# Reading a binder interface on a bacterial polyketide cyclase, one change at a time

The target is a bacterial polyketide cyclase, or possibly one domain of it. The binder is a small protein of 91 residues. The structures and the binding outcomes below are all computed by a model that judges predicted interfaces; none has been measured.

Target sequence: MPRKNPVTPEDSQPRSIVEAYHRAWTGGDVETAMAFVADDVSCRAPGVDLHGKSEYEQFIGGFAPRLTGLVDIASFADGNRVALFYCPQTAVADAAPVAECFTVEGGKIVDSVLIFDRLSFAPPADKA

Starting binder sequence: QLSREYSDEQVEEAFEAVIAFLKENGLKIPEDNEDELREYIREALAEDSVGKGALKVQKAVSELADEPLDFIIEMDLLQMLKTVFRRIRSQ

Co-folded model of the target and the binder:
């Protein structure tokens, strides 16, 4: 029971930063979201490695306009690591889950790992 | 800061890589837009980093291609461009 207190001091900032980042870009405000991202951020995603804030911003900025809906599943924090689970809805994906694991340092996202099934977000494979 | 100049052959190498990538994905650059794409590639090679150059061409292809690119194709294009530009810039 004690360990389920809503927030401890060492957990509150990283989770709040990642949640604010998530809320901003999924709401269409990529500029505000990028304020939470470090200049030297690294991101590993299926089929792509992103290095630096410019590449990270293009990745999120390319995806955000495609959102037609969003279903948040869960969030967890342990120290400076924060995990989000959600279903971003697009023209081609309705219930495809995504996981992101963030590392926060100095009030900024410095690393993320993005996990999803590429086939769920690709165009239909009927053009072979 | 003044960046290195790249040859027409190096620009064409990157251009042909983009055309081949698009063709594999059922896409093309209309002929009237081909020279514009070459100019974006030349500008991209002059950028101060591979990443900035690759992003510039990715955005240009999204605007110049005959149909919109889906997100996965855009990301695969970015990775291919980073690989090609890294190789050209090391020549």
């Amino acid at each position: 029971m004690p360990r389920k207190n809503p927030v401890t001091p060492e957990d509150s900032q990283p989770r709040s930063i990642v949640e604010a980042y998530h809320r901003a870009w999924t709401g269409g405000d990529v500029e505000t979201a990028m304020a939470f991202v470090a200049d030297d951020v690294s991101c590993r995603a299926p089929g792509v490695d992103l290095h630096g804030k410019s590449e990270y911003e293009q990745f999120i900025g390319g995806f955000a306009p495609r959102l037609t809906g969003l279903v948040d599943i869960a969030s967890f924090a342990d120290g400076n690591r924060v995990a989000l689970f959600y279903c971003p809805q697009t023209a081609v994906a309705d219930a495809a889950p995504v996981a992101e694991c963030f590392t926060v340092e100095g009030g900024k996202i410095v690393d993320s790992v993005l996990i999803f099934d590429r086939l769920s977000f690709a165009p239909p494979a009927d053009k072979a | 800061q003044l960046s290195r100049e790249y040859s027409d052959e190096q620009v064409e190498e990157a251009f042909e890589a983009v055309i081949a990538f698009l063709k594999e994905n059922g896409l093309k650059i209309p002929e009237d837009n081909e020279d514009e794409l070459r100019e974006y590639i030349r500008e991209a090679l002059a950028e101060d980093s591979v990443g900035k150059g690759a992003l510039k061409v990715q955005k240009a292809v999204s605007e110049l291609a005959d149909e919109p690119l889906d997100f996965i194709i855009e990301m695969d294009l970015l990775q291919m461009l980073k690989t090609v530009f890294r190789r050209i810039r090391s020549q």

The binder covers a patch of the target with three parts. One is a strand, V48 to H51. The second is a helical stretch from S54 to R66, which offers polar residues at one end (S54, E55, Q58) and a greasy face with a charged end further along (F59, G62, F63, R66). The third is a region near the end of the chain, where F116, F121, A122 and P123 sit close to the basic R118 and K127.

The starting binder meets this patch mostly with two helices. On helix 3, L55 packs against S54, E55 and Q58, while the binder's Q58 hydrogen-bonds to the target's Q58. On helix 4, F71, I72 and M75 supply greasy contacts, and E74, D76 and K82 pair with target charges. In the loop before helix 4, L69 hydrogen-bonds to R66 through its backbone and D70 rests on P123.

## Step 1: F71L + D76T

Regarding the target, the F71L + D76T variant is predicted to be a much worse binder than the starting design, which stays the current lead. In the lead, the binder's F71 lies against F59, G62, F63 and R66, and its D76 forms a salt bridge with R118. Leucine is smaller than phenylalanine and has no aromatic ring to offer the target's F59 and F63, and threonine has no charge to pair with R118. Either loss could plausibly hurt, but the two changes come together, so the blame can't be divided. The model also gives no reliable placement for this variant, so its new contacts are unknown.

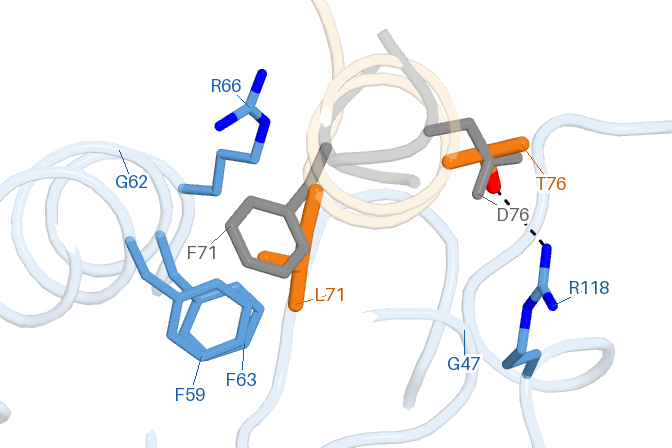
Close-up of F71L + D76T, with the old side chains in gray, the new ones in orange and target residues G47, F59, G62, F63, R66 and R118 in blue. These views use one predicted model apiece and draw its polar contacts as dashes; the text counts only contacts that most of the models share.

## Step 2: M75F

Engagement of the target by the M75F variant is predicted to wane, and the lead is unchanged. M75 sits on helix 4 and packs against the target's F59. Phenylalanine is also greasy, so polarity isn't the obvious problem. A rigid ring may simply fit this spot less well than methionine's flexible chain, though that is only an inference: the variant's pose is too uncertain to show where the ring goes.

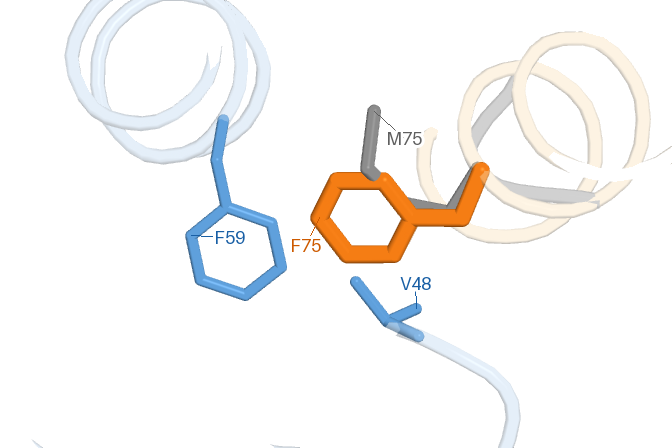
Close-up of M75F, with target residues V48 and F59.

## Step 3: E74R

E74R is worth a look, because it doesn't noticeably move predicted binding to the target. The current lead stays in place. E74, on helix 4, makes a salt bridge with the target's R66. Arginine reverses the charge, putting two positive groups near each other. That should be unfavorable, yet the prediction barely responds, and the contacts don't explain why. One possibility is that the salt bridge contributes little in this version of the binder.

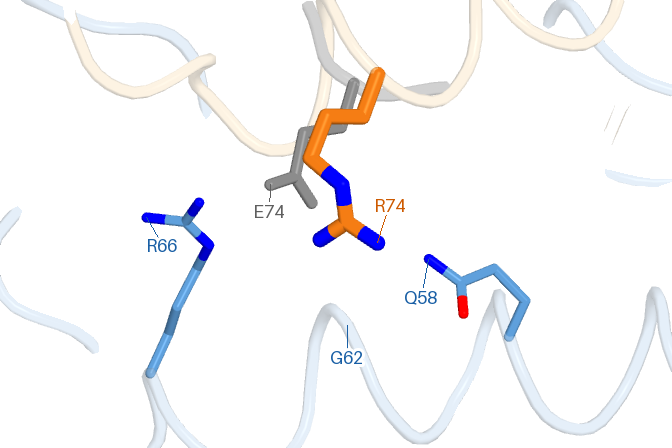
Close-up of E74R, with target residues Q58, G62 and R66.

## Step 4: K59G

The binder with K59G should bind the target about as avidly as the current lead, by the model's estimate, so the lead is kept as it is. K59 is on helix 3, next to the residue that bonds to the target's Q58, but its own side chain has no steady contact with the target. Glycine removes that side chain entirely and makes no contact either. With nothing lost at the interface, a flat result is reasonable.

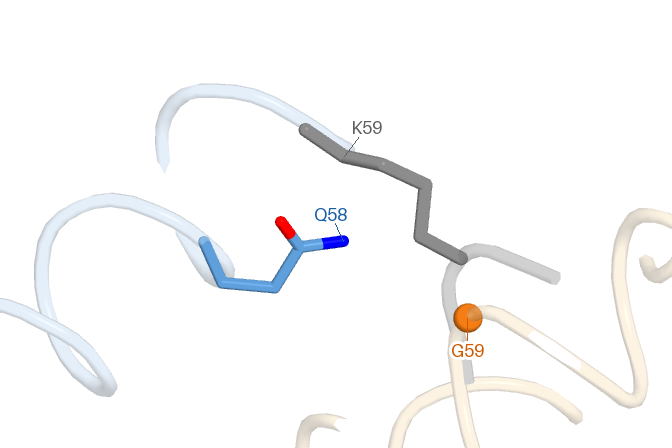
Close-up of K59G, with target residue Q58.

## Step 5: I72R

The way I see it, I72R is a large predicted loss for binding, and the lead doesn't change. I72 points from helix 4 into the greasy area made by F116, F121 and A122, and also touches R118. Arginine brings a long, positively charged chain to a place that offers mostly greasy surface and already has a positive charge of its own. That mismatch is the likely reason, although the variant's own pose can't be trusted in detail.

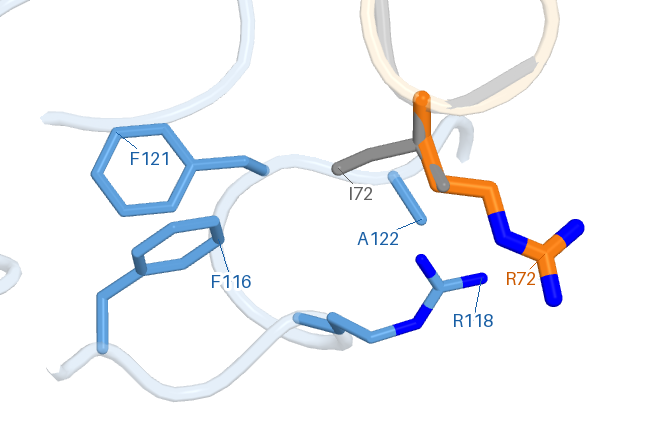
Close-up of I72R, laid onto the earlier design's pose, with target residues F116, R118, F121 and A122.

## Step 6: L78F

The log entry for L78F reads: binder likely tighter than the current lead. This change is carried forward. L78 sits on helix 4, and in the old lead it makes only marginal contact with the target's L50. Phenylalanine is larger, and in the new model it packs against V48, L50 and E55. The likely gain is extra greasy contact with the strand, from a position that had been contributing little.

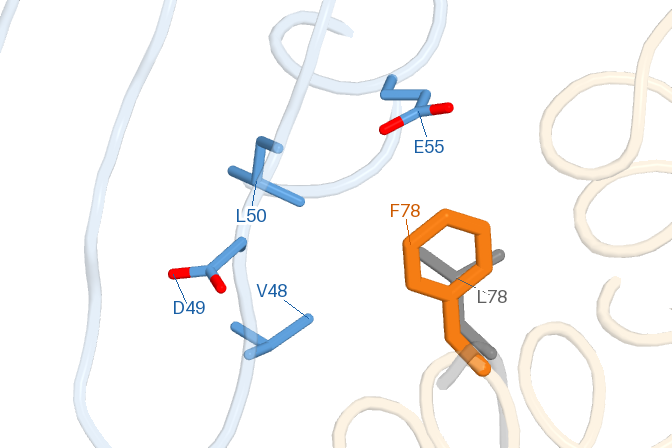
Close-up of L78F, with target residues V48, D49, L50 and E55.

## Step 7: L27Y + I73A

Regarding the target, the L27Y + I73A variant is predicted to be a better binder than the current lead, and both changes are carried forward. The contacts don't explain it. L27 is in a loop and I73 is on helix 4, and neither has a steady contact with the target before or after the change. The benefit might come from the binder's own folding or packing, but that is a guess. Nor can the gain be assigned to the tyrosine or the alanine, since they arrive together.

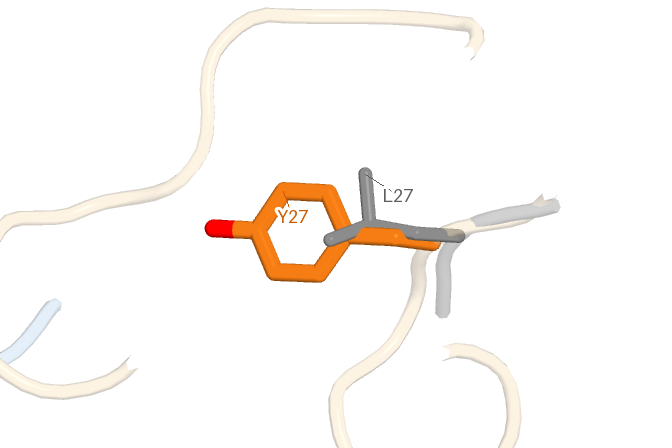
Close-up of L27Y, where no target residue is close enough to be drawn.

## Step 8: E74K

Engagement of the target by the E74K variant is predicted to wane sharply, so the lead stays put. As in step 3, the salt bridge from E74 to the target's R66 gives way to two positive charges near each other. This time the contact between the binder's I72 and the target's A122 is lost too, while the binder's E67 gains a salt bridge with K127. Repulsion from R66 is a fair suspect, but it can't be the whole story, because arginine at this position came out level in an earlier lead. The surrounding design has changed since then, so the two results aren't a clean comparison of lysine with arginine.

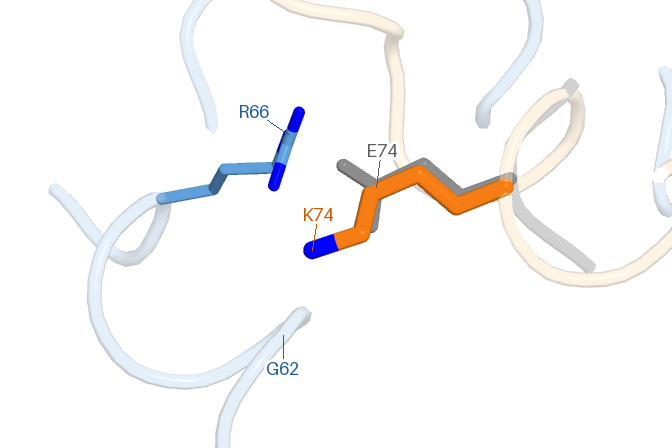
Close-up of E74K, with target residues G62 and R66.

## Step 9: K59R

K59R is worth a look, because it leaves predicted binding to the target about where it was. The current lead is retained. In this lead, K59 only grazes the target's Q58, and arginine forms a hydrogen bond with it. A new hydrogen bond sounds like progress, but the model sees no clear benefit. Perhaps a polar contact like this merely replaces one with water. Together with the glycine result, it suggests a tolerant position.

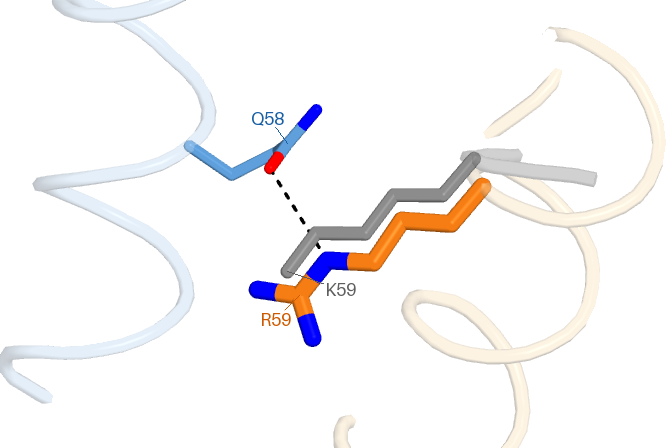
Close-up of K59R, with target residue Q58.

## Step 10: I72K

The binder with I72K should bind the target far less avidly than the current lead, according to the model, and the lead is unchanged. I72 packs here against R118, F121 and A122. Lysine, like the arginine tried before it, puts a positive charge among greasy residues and close to the target's R118. Two different basic side chains now give the same large predicted loss, which strengthens the inference that the charge is unwelcome. Once again, the variant's modelled position is too unsure to read new contacts from.

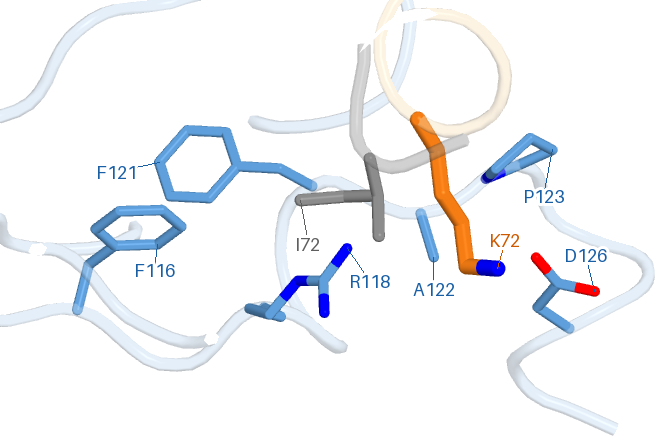
Close-up of I72K, with target residues F116, R118, F121, A122, P123 and D126.

## Step 11: L55I

The way I see it, L55I is a predicted gain for binding, and it is carried forward. L55 is on helix 3, against the target's S54, E55 and Q58. Isoleucine touches the same three residues and has the same size and greasy character, but its branching is different. The hydrogen bond between the binder's Q58 and the target's Q58 also appears in the new model. A slightly better fit could account for both, though the contacts listed at position 55 itself don't prove it.

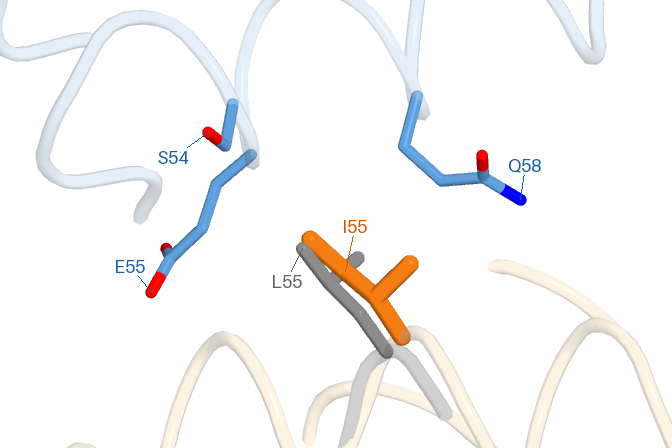
Close-up of L55I, with target residues S54, E55 and Q58.

## Step 12: S62K

The log entry for S62K reads: binder likely on par with the current lead. Nothing is carried forward. S62 is on helix 3 and has no steady contact with the target, and the longer, charged lysine finds none either. A position that stays out of the interface has little direct way to affect it, which fits the flat prediction.

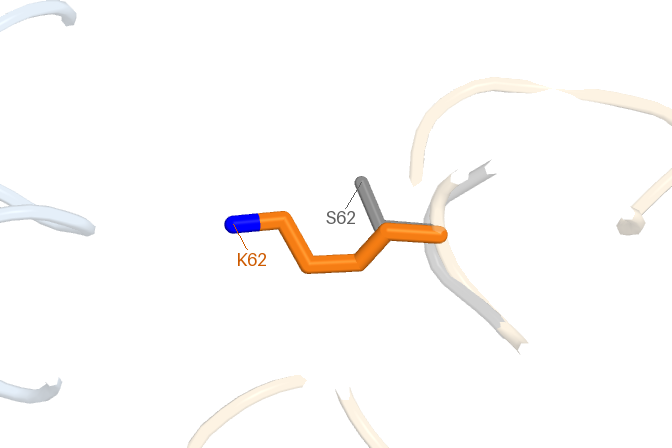
Close-up of S62K, where no target residue is close enough to be drawn.

## Step 13: I55Y

Regarding the target, the I55Y variant is predicted to be a much worse binder than the current lead, which therefore stands. I55 packs on S54, E55 and Q58, and tyrosine keeps only Q58. Elsewhere, the binder's F78 loses its contact with V48, while K82 gains packing on E55. Tyrosine is much bulkier than isoleucine, so the likely problem is size: the ring seems not to fit the space that the smaller side chain fills.

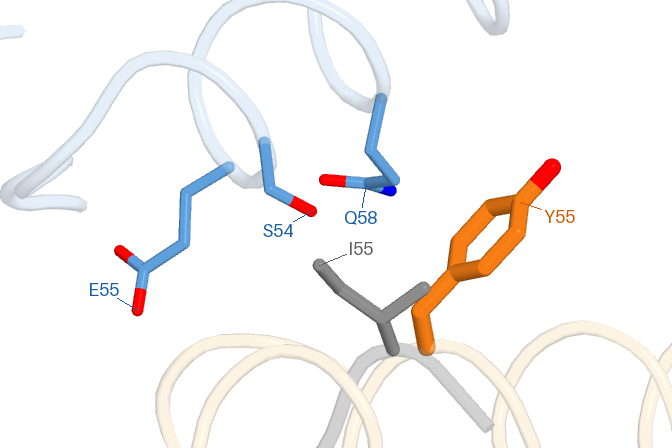
Close-up of I55Y, with target residues S54, E55 and Q58.

## Step 14: F78I

Engagement of the target by the F78I variant is predicted to wane markedly, and the lead keeps its phenylalanine. F78 packs on V48, L50 and E55. Isoleucine is greasy but smaller, and it loses all three, touching Q58 instead. The binder's M75 also loses its contact with F116, while K82 gains packing on E55. The inference is that this position needs the reach of a large side chain as well as a greasy one.

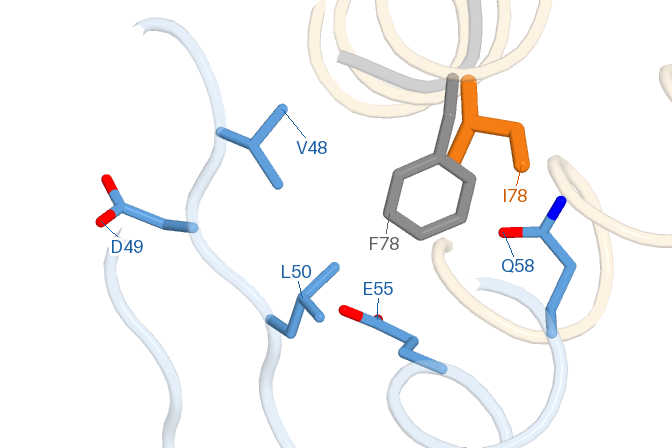
Close-up of F78I, with target residues V48, D49, L50, E55 and Q58.

## Step 15: E67D

E67D is worth a look, because it has little effect on predicted binding to the target. The current lead remains. E67 is in the loop before helix 4 and forms a salt bridge with the target's K127. Aspartate has the same charge on a shorter side chain, and the steady contact disappears. Since the prediction hardly shifts, this salt bridge probably adds little to the modelled binding.

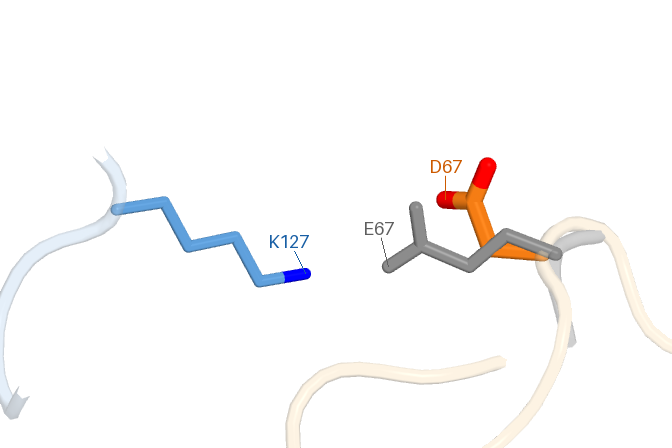
Close-up of E67D, with target residue K127.

## Step 16: Y27D + F78R

The binder with Y27D + F78R should bind the target far less avidly than the current lead, so the model suggests, and neither change is kept. Y27 now packs on the target's K127, and aspartate loses that contact despite its opposite charge. F78 gives up V48, L50 and E55, and arginine packs on Q58 instead. Contacts made by I55 with S54, by the binder's Q58 with the target's Q58, and by I72 with R118 also go, while K59 gains a hydrogen bond to Q58. Losing the greasy contact at position 78 is a likely contributor, in line with the isoleucine result, but the pair doesn't show how much each change costs.

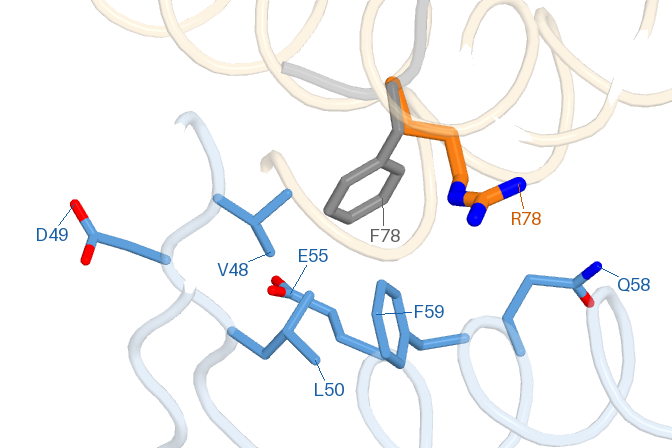
Close-up of F78R, with target residues V48, D49, L50, E55, Q58 and F59.

## Step 17: K59R + K82E

The way I see it, K59R + K82E is a large predicted loss for binding, and the lead is left as it was. On helix 3, arginine at 59 still packs on the target's Q58 and adds a hydrogen bond to it. On helix 4, K82 hydrogen-bonds to the backbone of D49 and forms a salt bridge with E55. Glutamate loses both and places a negative charge near E55. The binder's M75 also loses its contact with V48. K59R alone was about neutral in an earlier lead, so K82E is the stronger suspect, with charge repulsion the likely reason.

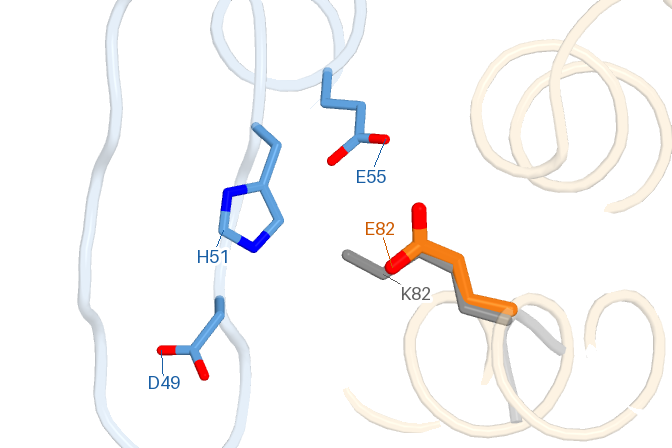
Close-up of K82E, with target residues D49, H51 and E55.

## The final design

The best design overall is the lead that emerged from step 11. It carries L27Y, L55I, I73A and L78F, and is predicted to bind far better than the starting design.

Final binder sequence: QLSREYSDEQVEEAFEAVIAFLKENGYKIPEDNEDELREYIREALAEDSVGKGAIKVQKAVSELADEPLDFIAEMDLFQMLKTVFRRIRSQ

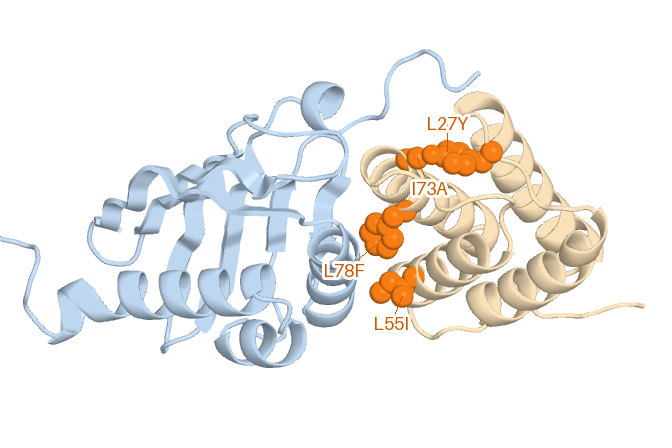
The whole final complex, with the target in pale blue, the binder in pale orange and the side chains that differ from the start shown as orange spheres.

## What this target wants from a binder

The predictions favor a greasy core on helix 4 with charges placed around it. Position 78 does best with a large aromatic side chain against V48, L50 and E55: phenylalanine is favored over leucine and isoleucine, and arginine fared badly as part of a pair. Position 72 should stay greasy beside F116, F121 and A122, and both basic residues tried there look costly. Methionine is preferred to phenylalanine at 75. On helix 3, position 55 favors a compact, greasy residue, with isoleucine ahead of leucine and tyrosine too bulky.

Charge should complement the target. K82 suits E55 and the backbone of D49, and an acidic residue there is probably harmful. Glutamate at 74 is the safer partner for R66, though the evidence is mixed: lysine looked poor and arginine neutral, in different leads. F71 and D76 are sensible to keep against the F59 and F63 surface and R118, but they were only changed together, so their separate worth is unknown.

Positions 59 and 62 look tolerant, and the salt bridge from position 67 to K127 seems dispensable. Tyrosine at 27 and alanine at 73 came in together with a predicted gain that the contacts don't explain, so they are better kept as a pair than turned into a rule.